Ranking minibinder variants against a Bacillus SLH domain-containing protein

Target, an SLH domain-containing protein from Bacillus: MKKKILKVATALTIMGGIGLSAQGTTANAEVAVKQQQAAPVTFKDVPAGHWSYEAIQTLAEHEIMLGYGNGVFGFGHNVTREQVAALIYRALDLDEEFGEDEVLESPYNDIVDDNSTMFPFEVLAVTELGIFTGDENGNFRPKATLTRAEMAQVLTRAFGLKVQGPAGFKDVPKGHWAENAINAVGSNGISVGDGKGNFAPNMKVTREQYAQFLFNSMFK

Starting binder: MSVIERFKEEYLGKEKFKTKKEAKEVFKKGLKENKDKDGKGKRYVFFKFTKDGDHEFLDIAPYRDRR

Here is the predicted structure of the unmutated complex.
């Protein structure tokens, strides 16, 4: 499985318009021809000028994070595990990895039919790639909210993040189950904590906070 | 008969597989054999559950893009 190298390069090439110098003008032209860059997307529940506005709008324009319908983003709602799986699937452009006749296995006791989650294909696809795993009871918990520690783990796995140096968060003890992932997102500038040396590993992540973290992972 | 109905009729409650690879090969073959009946380009999710070392078919559903 080569998910982190291939997916990161694919996502950056497709999502960024990031002038990857190794690809030259041809790759930039292909990004520039992306035809679904419609008029700016707005959501009625996202305050104008909010710090997450650019991340939310960019992800919506790239059809990664389109909200709940009827112009509603879900601003202020805690992001759920099934939503994160779907967002990662789209951000990594995993349609390129999973074909028309893909057979996916659920290892989860609570993902057993089409009604178990809103995003059955995406949940199982990111599970197949090792981005998500179940809890100690073998459950995915699709409606459960995501903590910042879980966010760090998912992003680190999805984007193949490496620790770039000490992150030094005071509230993340040595041996914390997510220590490596937290250091990876911190040292890569994806999540900077509270600016006072804390990461807040057990704090729940809102949809707009996750949009910002996903934007940073894709475009930084 | 749809791909979904055919697979449920053929596999639900009937056959168990000893490995993940065996199950995947059977279901992929079944999809290819039924592809022209339901049209090209459709995607399906197979739900299976490993119990006591066996892999059992539980469900099949069409992929739905619910952005």
């Amino acid at each position: 499985m080569k998910k982190k190298i291939l997916k990161v390069a694919t996502a950056l090439t497709i999502m960024g318009g990031i002038g990857l110098s190794a690809q030259g003008t041809t790759a930039n032209a292909e990004v520039a021809v992306k035809q679904q860059q419609a008029a700016p997307v707005t959501f009625k529940d996202v305050p104008a000028g909010h710090w997450s506005y650019e991340a939310i709008q960019t992800l919506a324009e790239h059809e990664i994070m389109l909200g709940y319908g009827n112009g509603v983003f879900g601003f202020g709602h805690n992001v759920t595990r099934e939503q994160v799986a779907a967002l990662i699937y789209r951000a990594l452009d995993l349609d390129e990895e999973f074909g028309e006749d893909e057979v996916l296995e659920s290892p989860y006791n609570d993902i057993v039919d089409d009604n178990s989650t809103m995003f059955p294909f995406e949940v199982l696809a990111v599970t197949e790639l090792g981005i998500f795993t179940g809890d100690e009871n073998g459950n995915f918990r699709p409606k459960a909210t995501l903590t910042r520690a879980e966010m760090a783990q998912v992003l680190t796995r999805a984007f193949g993040l490496k620790v770039q140096g000490p992150a030094g968060f005071k509230d993340v003890p040595k041996g914390h189950w997510a220590e490596n992932a937290i250091n990876a997102v911190g040292s890569n500038g994806i999540s900077v904590g509270d600016g006072k040396g804390n990461f807040a590993p057990n704090m729940k992540v809102t949809r707009e906070q996750y949009a910002q973290f996903l934007f940073n992972s894709m475009f930084k | 008969m749809s791909v979904i109905e055919r697979f449920k009729e053929e596999y639900l409650g009937k056959e168990k597989f000893k490995t993940k690879k065996e199950a995947k090969e059977v279901f992929k073959k079944g999809l290819k054999e039924n592809k022209d009946k339901d049209g090209k380009g459709k995607r399906y999710v197979f739900f299976k559950f490993t119990k006591d070392g066996d892999h059992e078919f539980l469900d099949i559903a069409p992929y739905r893009d619910r952005r």

Every structure and outcome here was predicted by computer, and nothing was measured.

1. The first step changed binder F to Q at position 46 and P to V at position 62. F46, in the first strand, lay against target V103, while P62, in the second, only grazed target D114. The variant ranked far lower than the start and was dropped. No reliable complex was predicted. Losing a hydrophobic side chain or proline's backbone constraint could have been responsible.

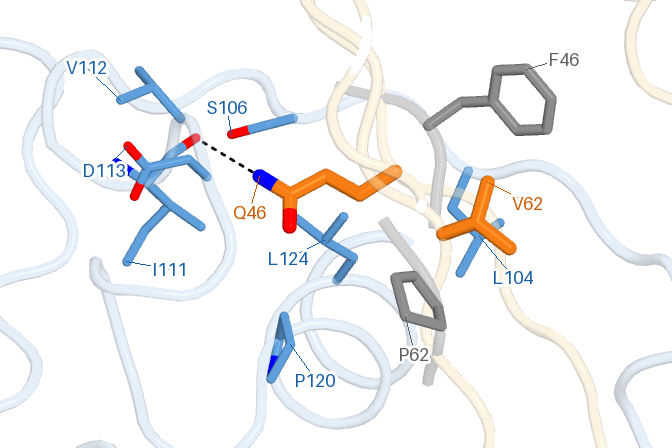
Binder F to Q at position 46 and P to V at position 62, old side chains gray and new ones orange, with target residues including L104, V112 and L124 in blue. These views use one predicted model apiece and draw its polar contacts as dashes; the text follows the consensus of the predictions, so the two can differ.

2. Binder R64, in the C-terminal loop, formed a salt bridge with target D114. With R to H at position 64, predicted affinity fell, and the start remained the running best. The variant could not be placed with confidence. Histidine is shorter and mostly uncharged, so it was probably a poorer partner for the aspartate.

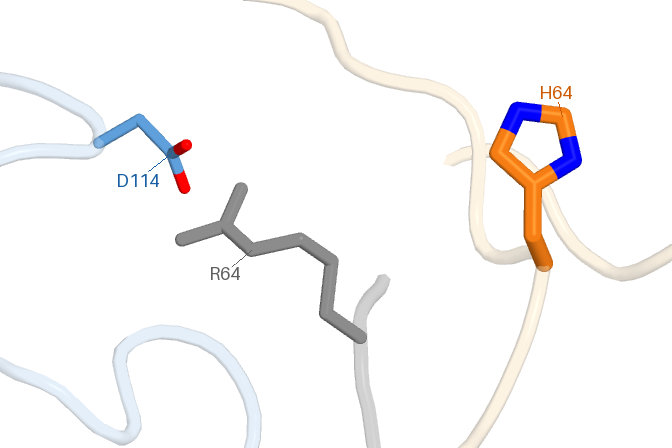
Binder R to H at position 64, overlaid on the earlier pose beside target D114.

3. Two mutations came together in the binder's first strand, R to K at position 43 and F to N at position 47. R43 had a salt bridge to target D95, hydrogen bonds to Y89 and the F98 backbone, and contact with E100. Binder F47 covered target I111 through D114 and P120. The pair ranked far lower and was discarded. Its binding mode was uncertain. Lysine offers fewer hydrogen bonds and asparagine little nonpolar surface, so either may have hurt.

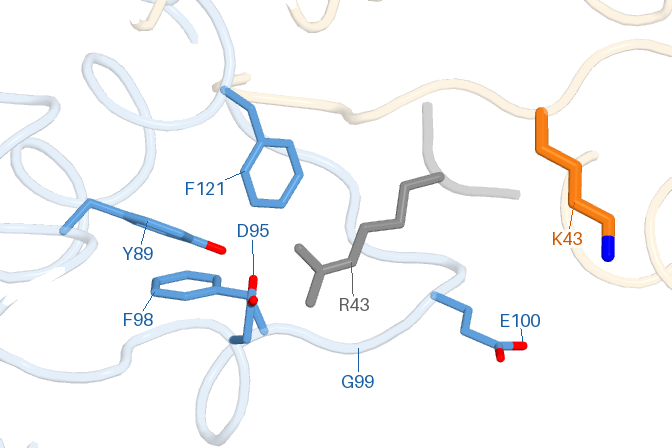
Binder R to K at position 43, overlaid on the earlier pose near target Y89, D95, F98 and E100.

4. This step made only F to D at position 47, replacing the binder ring that rested on target I111 through D114 and P120. Predicted affinity fell sharply, so phenylalanine stayed. No dependable pose emerged. Aspartate likely gave up hydrophobic packing while bringing negative charge toward target D113 and D114.

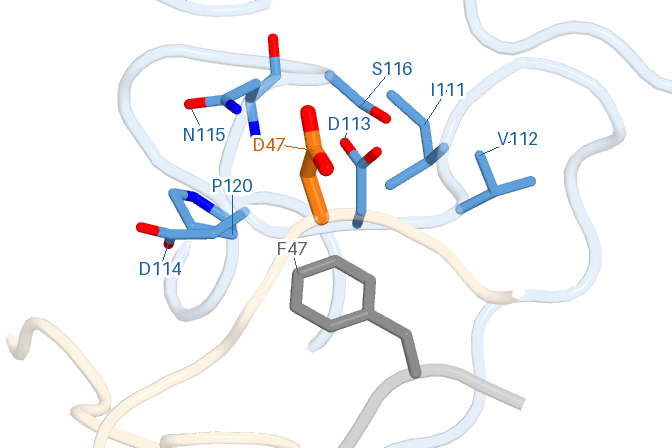
Binder F to D at position 47, overlaid on the earlier pose near target I111, V112, D113, D114 and P120.

5. The mutation R to L at position 64 again replaced the binder's salt-bridge partner for target D114. It ranked lower and was not kept. The complex was again uncertain. Since neither histidine nor leucine matched arginine, this position appeared to favor a long, positively charged side chain.

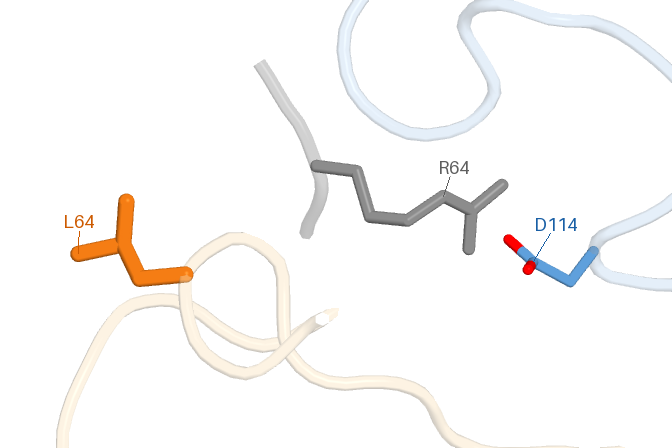
Binder R to L at position 64, overlaid on the earlier pose beside target D114.

6. Next came K to Y at position 28, in the binder's second helix, and L to K at position 58, in its second strand. The old residues touched target V103 and V112, respectively. Predicted affinity fell, leaving the start as the running best. There was no trustworthy pose to inspect, but a bulky ring or a new charge may have fitted poorly against these valines.

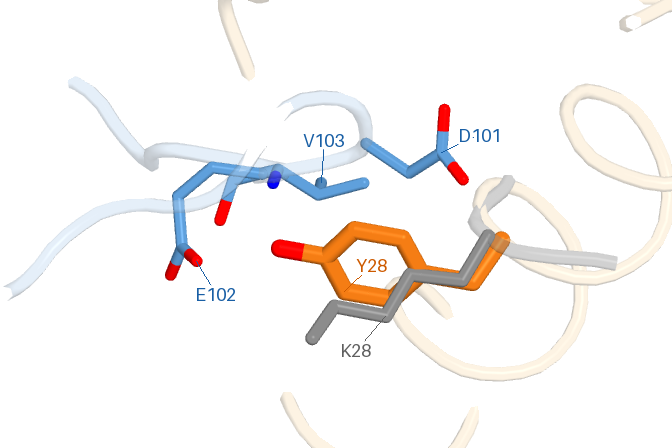
Binder K to Y at position 28, overlaid on the earlier pose near target D101, E102 and V103.

7. In the binder's C-terminal loop, Y to R at position 63 replaced a ring that leaned on target F121. The variant ranked far higher and became the running best. R63 still touched target F121, and added a salt bridge to D95 and hydrogen bonds to Y89 and the G99 backbone. The pose shifted: binder R43 gave up target Y89 and D95 and gained backbone hydrogen bonds with D101 and E102. Binder K42 reached target E100, while binder K20 lost its salt bridge to target E128. Arginine probably suited this site because its stem could pack while its charged tip bonded.

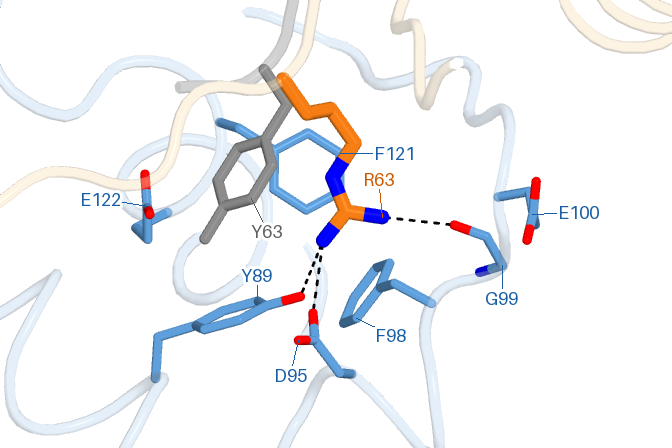
Binder Y to R at position 63, with target Y89, D95, G99 and F121.

8. The binder's first strand then received R to L at position 43 and F to I at position 46. In the shifted pose, R43 bonded through its backbone to target E100, D101 and E102, and binder F46 contacted target V112, D113 and L124. Predicted affinity rose, and both mutations were carried forward. L43 kept the bonds to target D101 and E102, and binder I46 still met target D113 and L124. Arginine's charge was perhaps no longer needed here, and isoleucine favors strands, but neither mutation was tried alone.

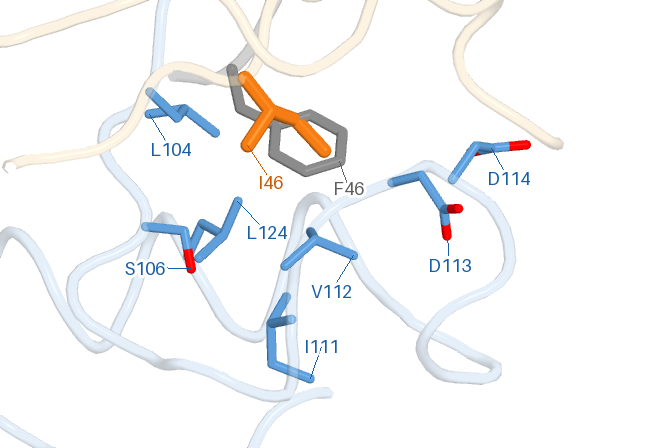
Binder F to I at position 46, with target residues including V112, D113 and L124.

9. This step combined V to F at position 45 with R to F at position 63. Binder V45, in the first strand, touched target V103 and paired with the backbone of E102 and L104. Binder R63 engaged target Y89, D95, G99 and F121. The combination ranked far lower than the running best and was set aside. F45 preserved valine's contacts, but F63 held only target F121. The lost polar bonds were a plausible cause, though added bulk at position 45 may also have mattered.

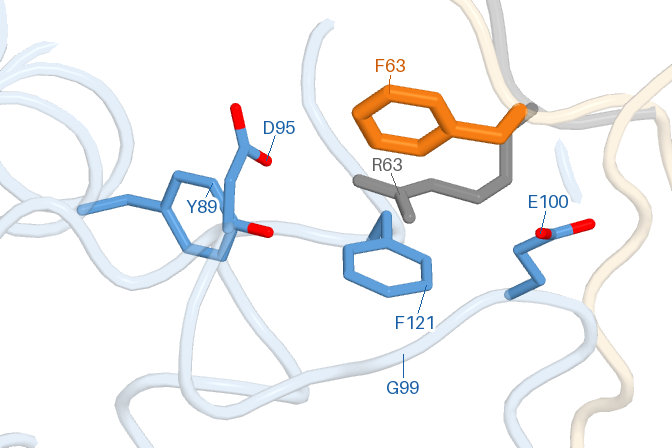
Binder R to F at position 63, with target Y89, D95, G99 and F121.

10. Binder F27, in the second helix, rested against target V103. After F to L at position 27, predicted affinity was essentially unchanged, and the running best stood. Leucine made the same contact, and binder K28 gained a salt bridge to target E102. A smaller hydrophobic side chain seemed sufficient here.

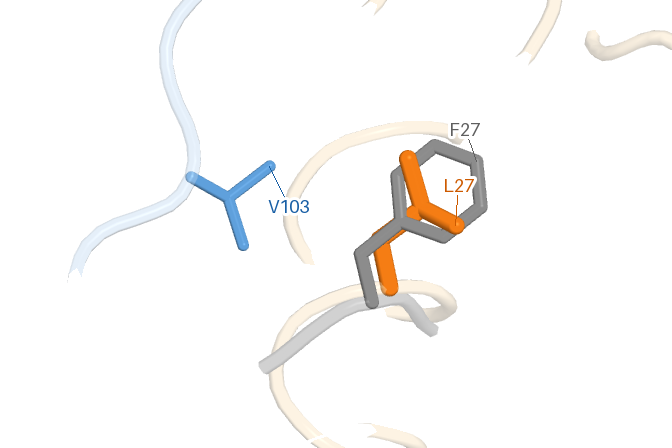
Binder F to L at position 27, beside target V103.

11. The helix mutation K to Y at position 28 was paired with I to N at position 46. Binder K28 had touched target V103, and binder I46 had touched target D113 and L124. Predicted affinity fell steeply, and neither was kept. The prediction settled on no clear pose. Both polar replacements at position 46 had now appeared in much poorer variants, suggesting a need for hydrophobic packing. However, neither came alone, and Y28 had also featured in a lower-ranked pair.

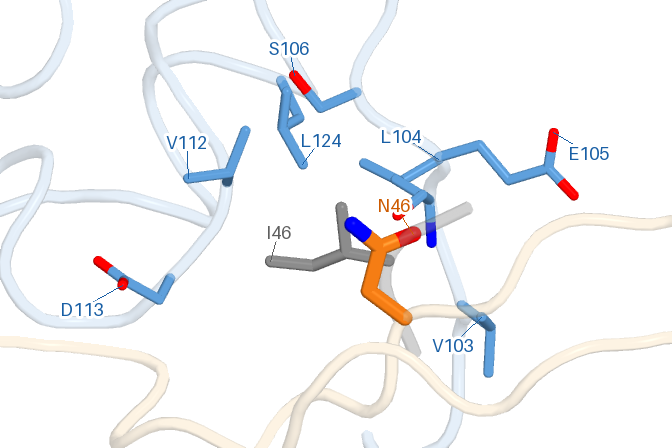
Binder I to N at position 46, with target residues including L104, D113 and L124.

12. The binder's strands received V to F at position 45 and L to I at position 58. V45 lay along target E102, V103 and L104, and binder L58 met target V112. This variant ranked far lower and was dropped. Both new residues retained those contacts, but binder F27 and K28 lost target V103, and binder K20 switched its salt bridge from target E105 to E128. The larger ring may have pushed the helix off V103. That would fit the outcome of step 9, although a cost from isoleucine could not be excluded.

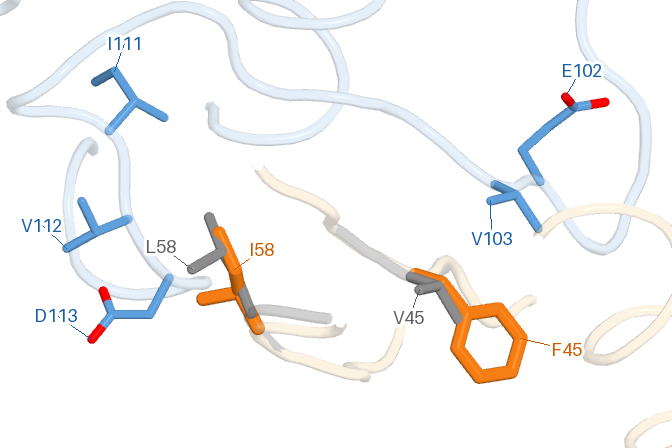
Binder V to F at position 45 and L to I at position 58, with target residues including E102, V103 and V112.

13. In this step, F to L at position 27 accompanied H to Y at position 55. Binder F27 contacted target V103, while binder H55, in the second strand, hardly reached target E105. The pair ranked higher and became the running best. L27 stayed on the valine, and Y55 still only brushed the glutamate. Because the leucine alone had been neutral in step 10, the gain probably depended on tyrosine, by itself or together with leucine. The contacts did not explain why.

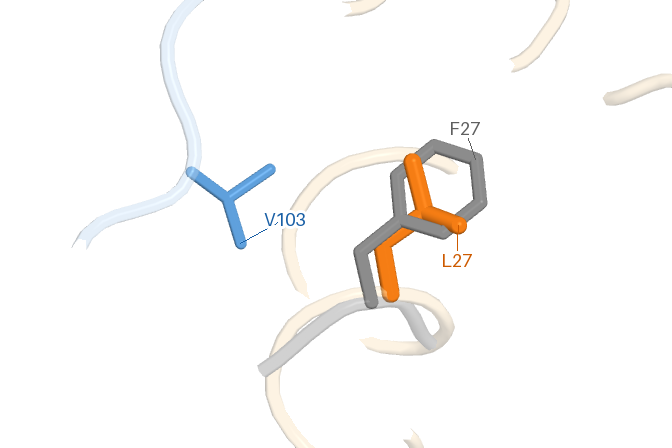
Binder F to L at position 27, shown with target V103.

14. The binder's second helix received K to L at position 20 and K to N at position 24. K20 formed a salt bridge with target E105, while K24 formed one with target E128 and touched V103. A large fall in predicted affinity followed, so both lysines stayed. No convincing complex was modelled. Removing two positive charges facing an acidic surface was the likely cause, though their separate contributions were unknown.

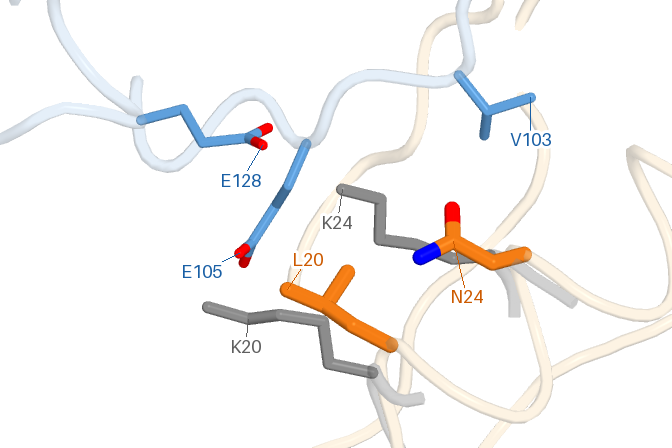
Binder K to L at position 20 and K to N at position 24, overlaid on the earlier pose near target V103, E105 and E128.

15. The mutation F to R at position 47 replaced a binder residue that now lay across target V103, L104 and E105 and paired with the backbone of L104 and S106. The variant ranked far lower and was not retained. Its placement was uncertain. As aspartate had also fared badly here in the earlier pose, the position seemed to need nonpolar packing more than a charge of either sign.

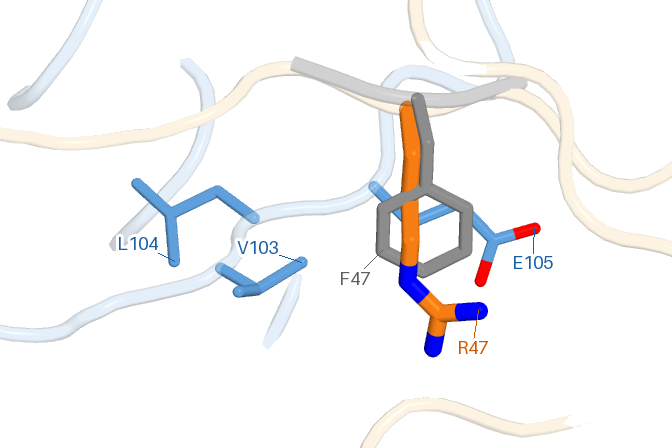
Binder F to R at position 47, with target V103, L104 and E105.

The best design overall came from step 13 and ranked far higher than the start, with a confidently predicted interface. It carried F to L at position 27, R to L at position 43, F to I at position 46, H to Y at position 55 and Y to R at position 63.

Final binder: MSVIERFKEEYLGKEKFKTKKEAKEVLKKGLKENKDKDGKGKLYVIFKFTKDGDYEFLDIAPRRDRR

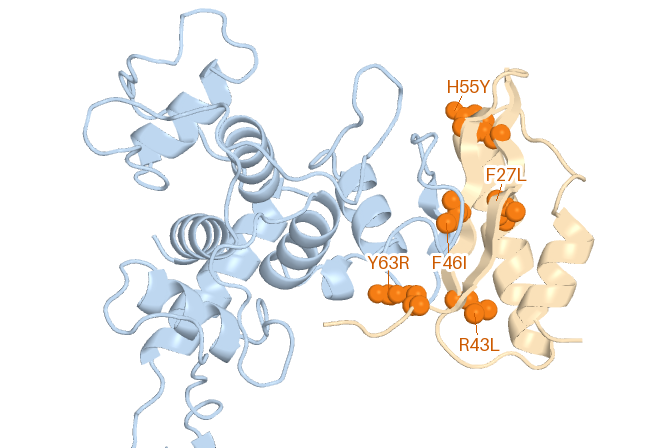
The whole final complex, with the target pale blue, the binder pale orange and side chains that differ from the start as orange spheres.

The predictions favored a binder whose first strand paired, through positions 43, 45 and 47, with the backbone of target E102, L104 and S106. Hydrophobic side chains suited this center: a small valine at 45, isoleucine at 46 against target L124, and phenylalanine at 47. Nearby, leucine or phenylalanine at binder position 27 covered target V103, and leucine at 58 met target V112. Tyrosine at 55 was favored alongside L27, for no evident reason.

Around that center, the predictions favored long, positive side chains facing the target's acids: binder K20 with target E105, K24 with E128, R64 with D114 and especially R63 with D95. They argued against removing those charges or placing a charge at binder position 47. On the weaker evidence of paired mutations, they also argued against polar residues at 46 and bulky rings at 45 or 28.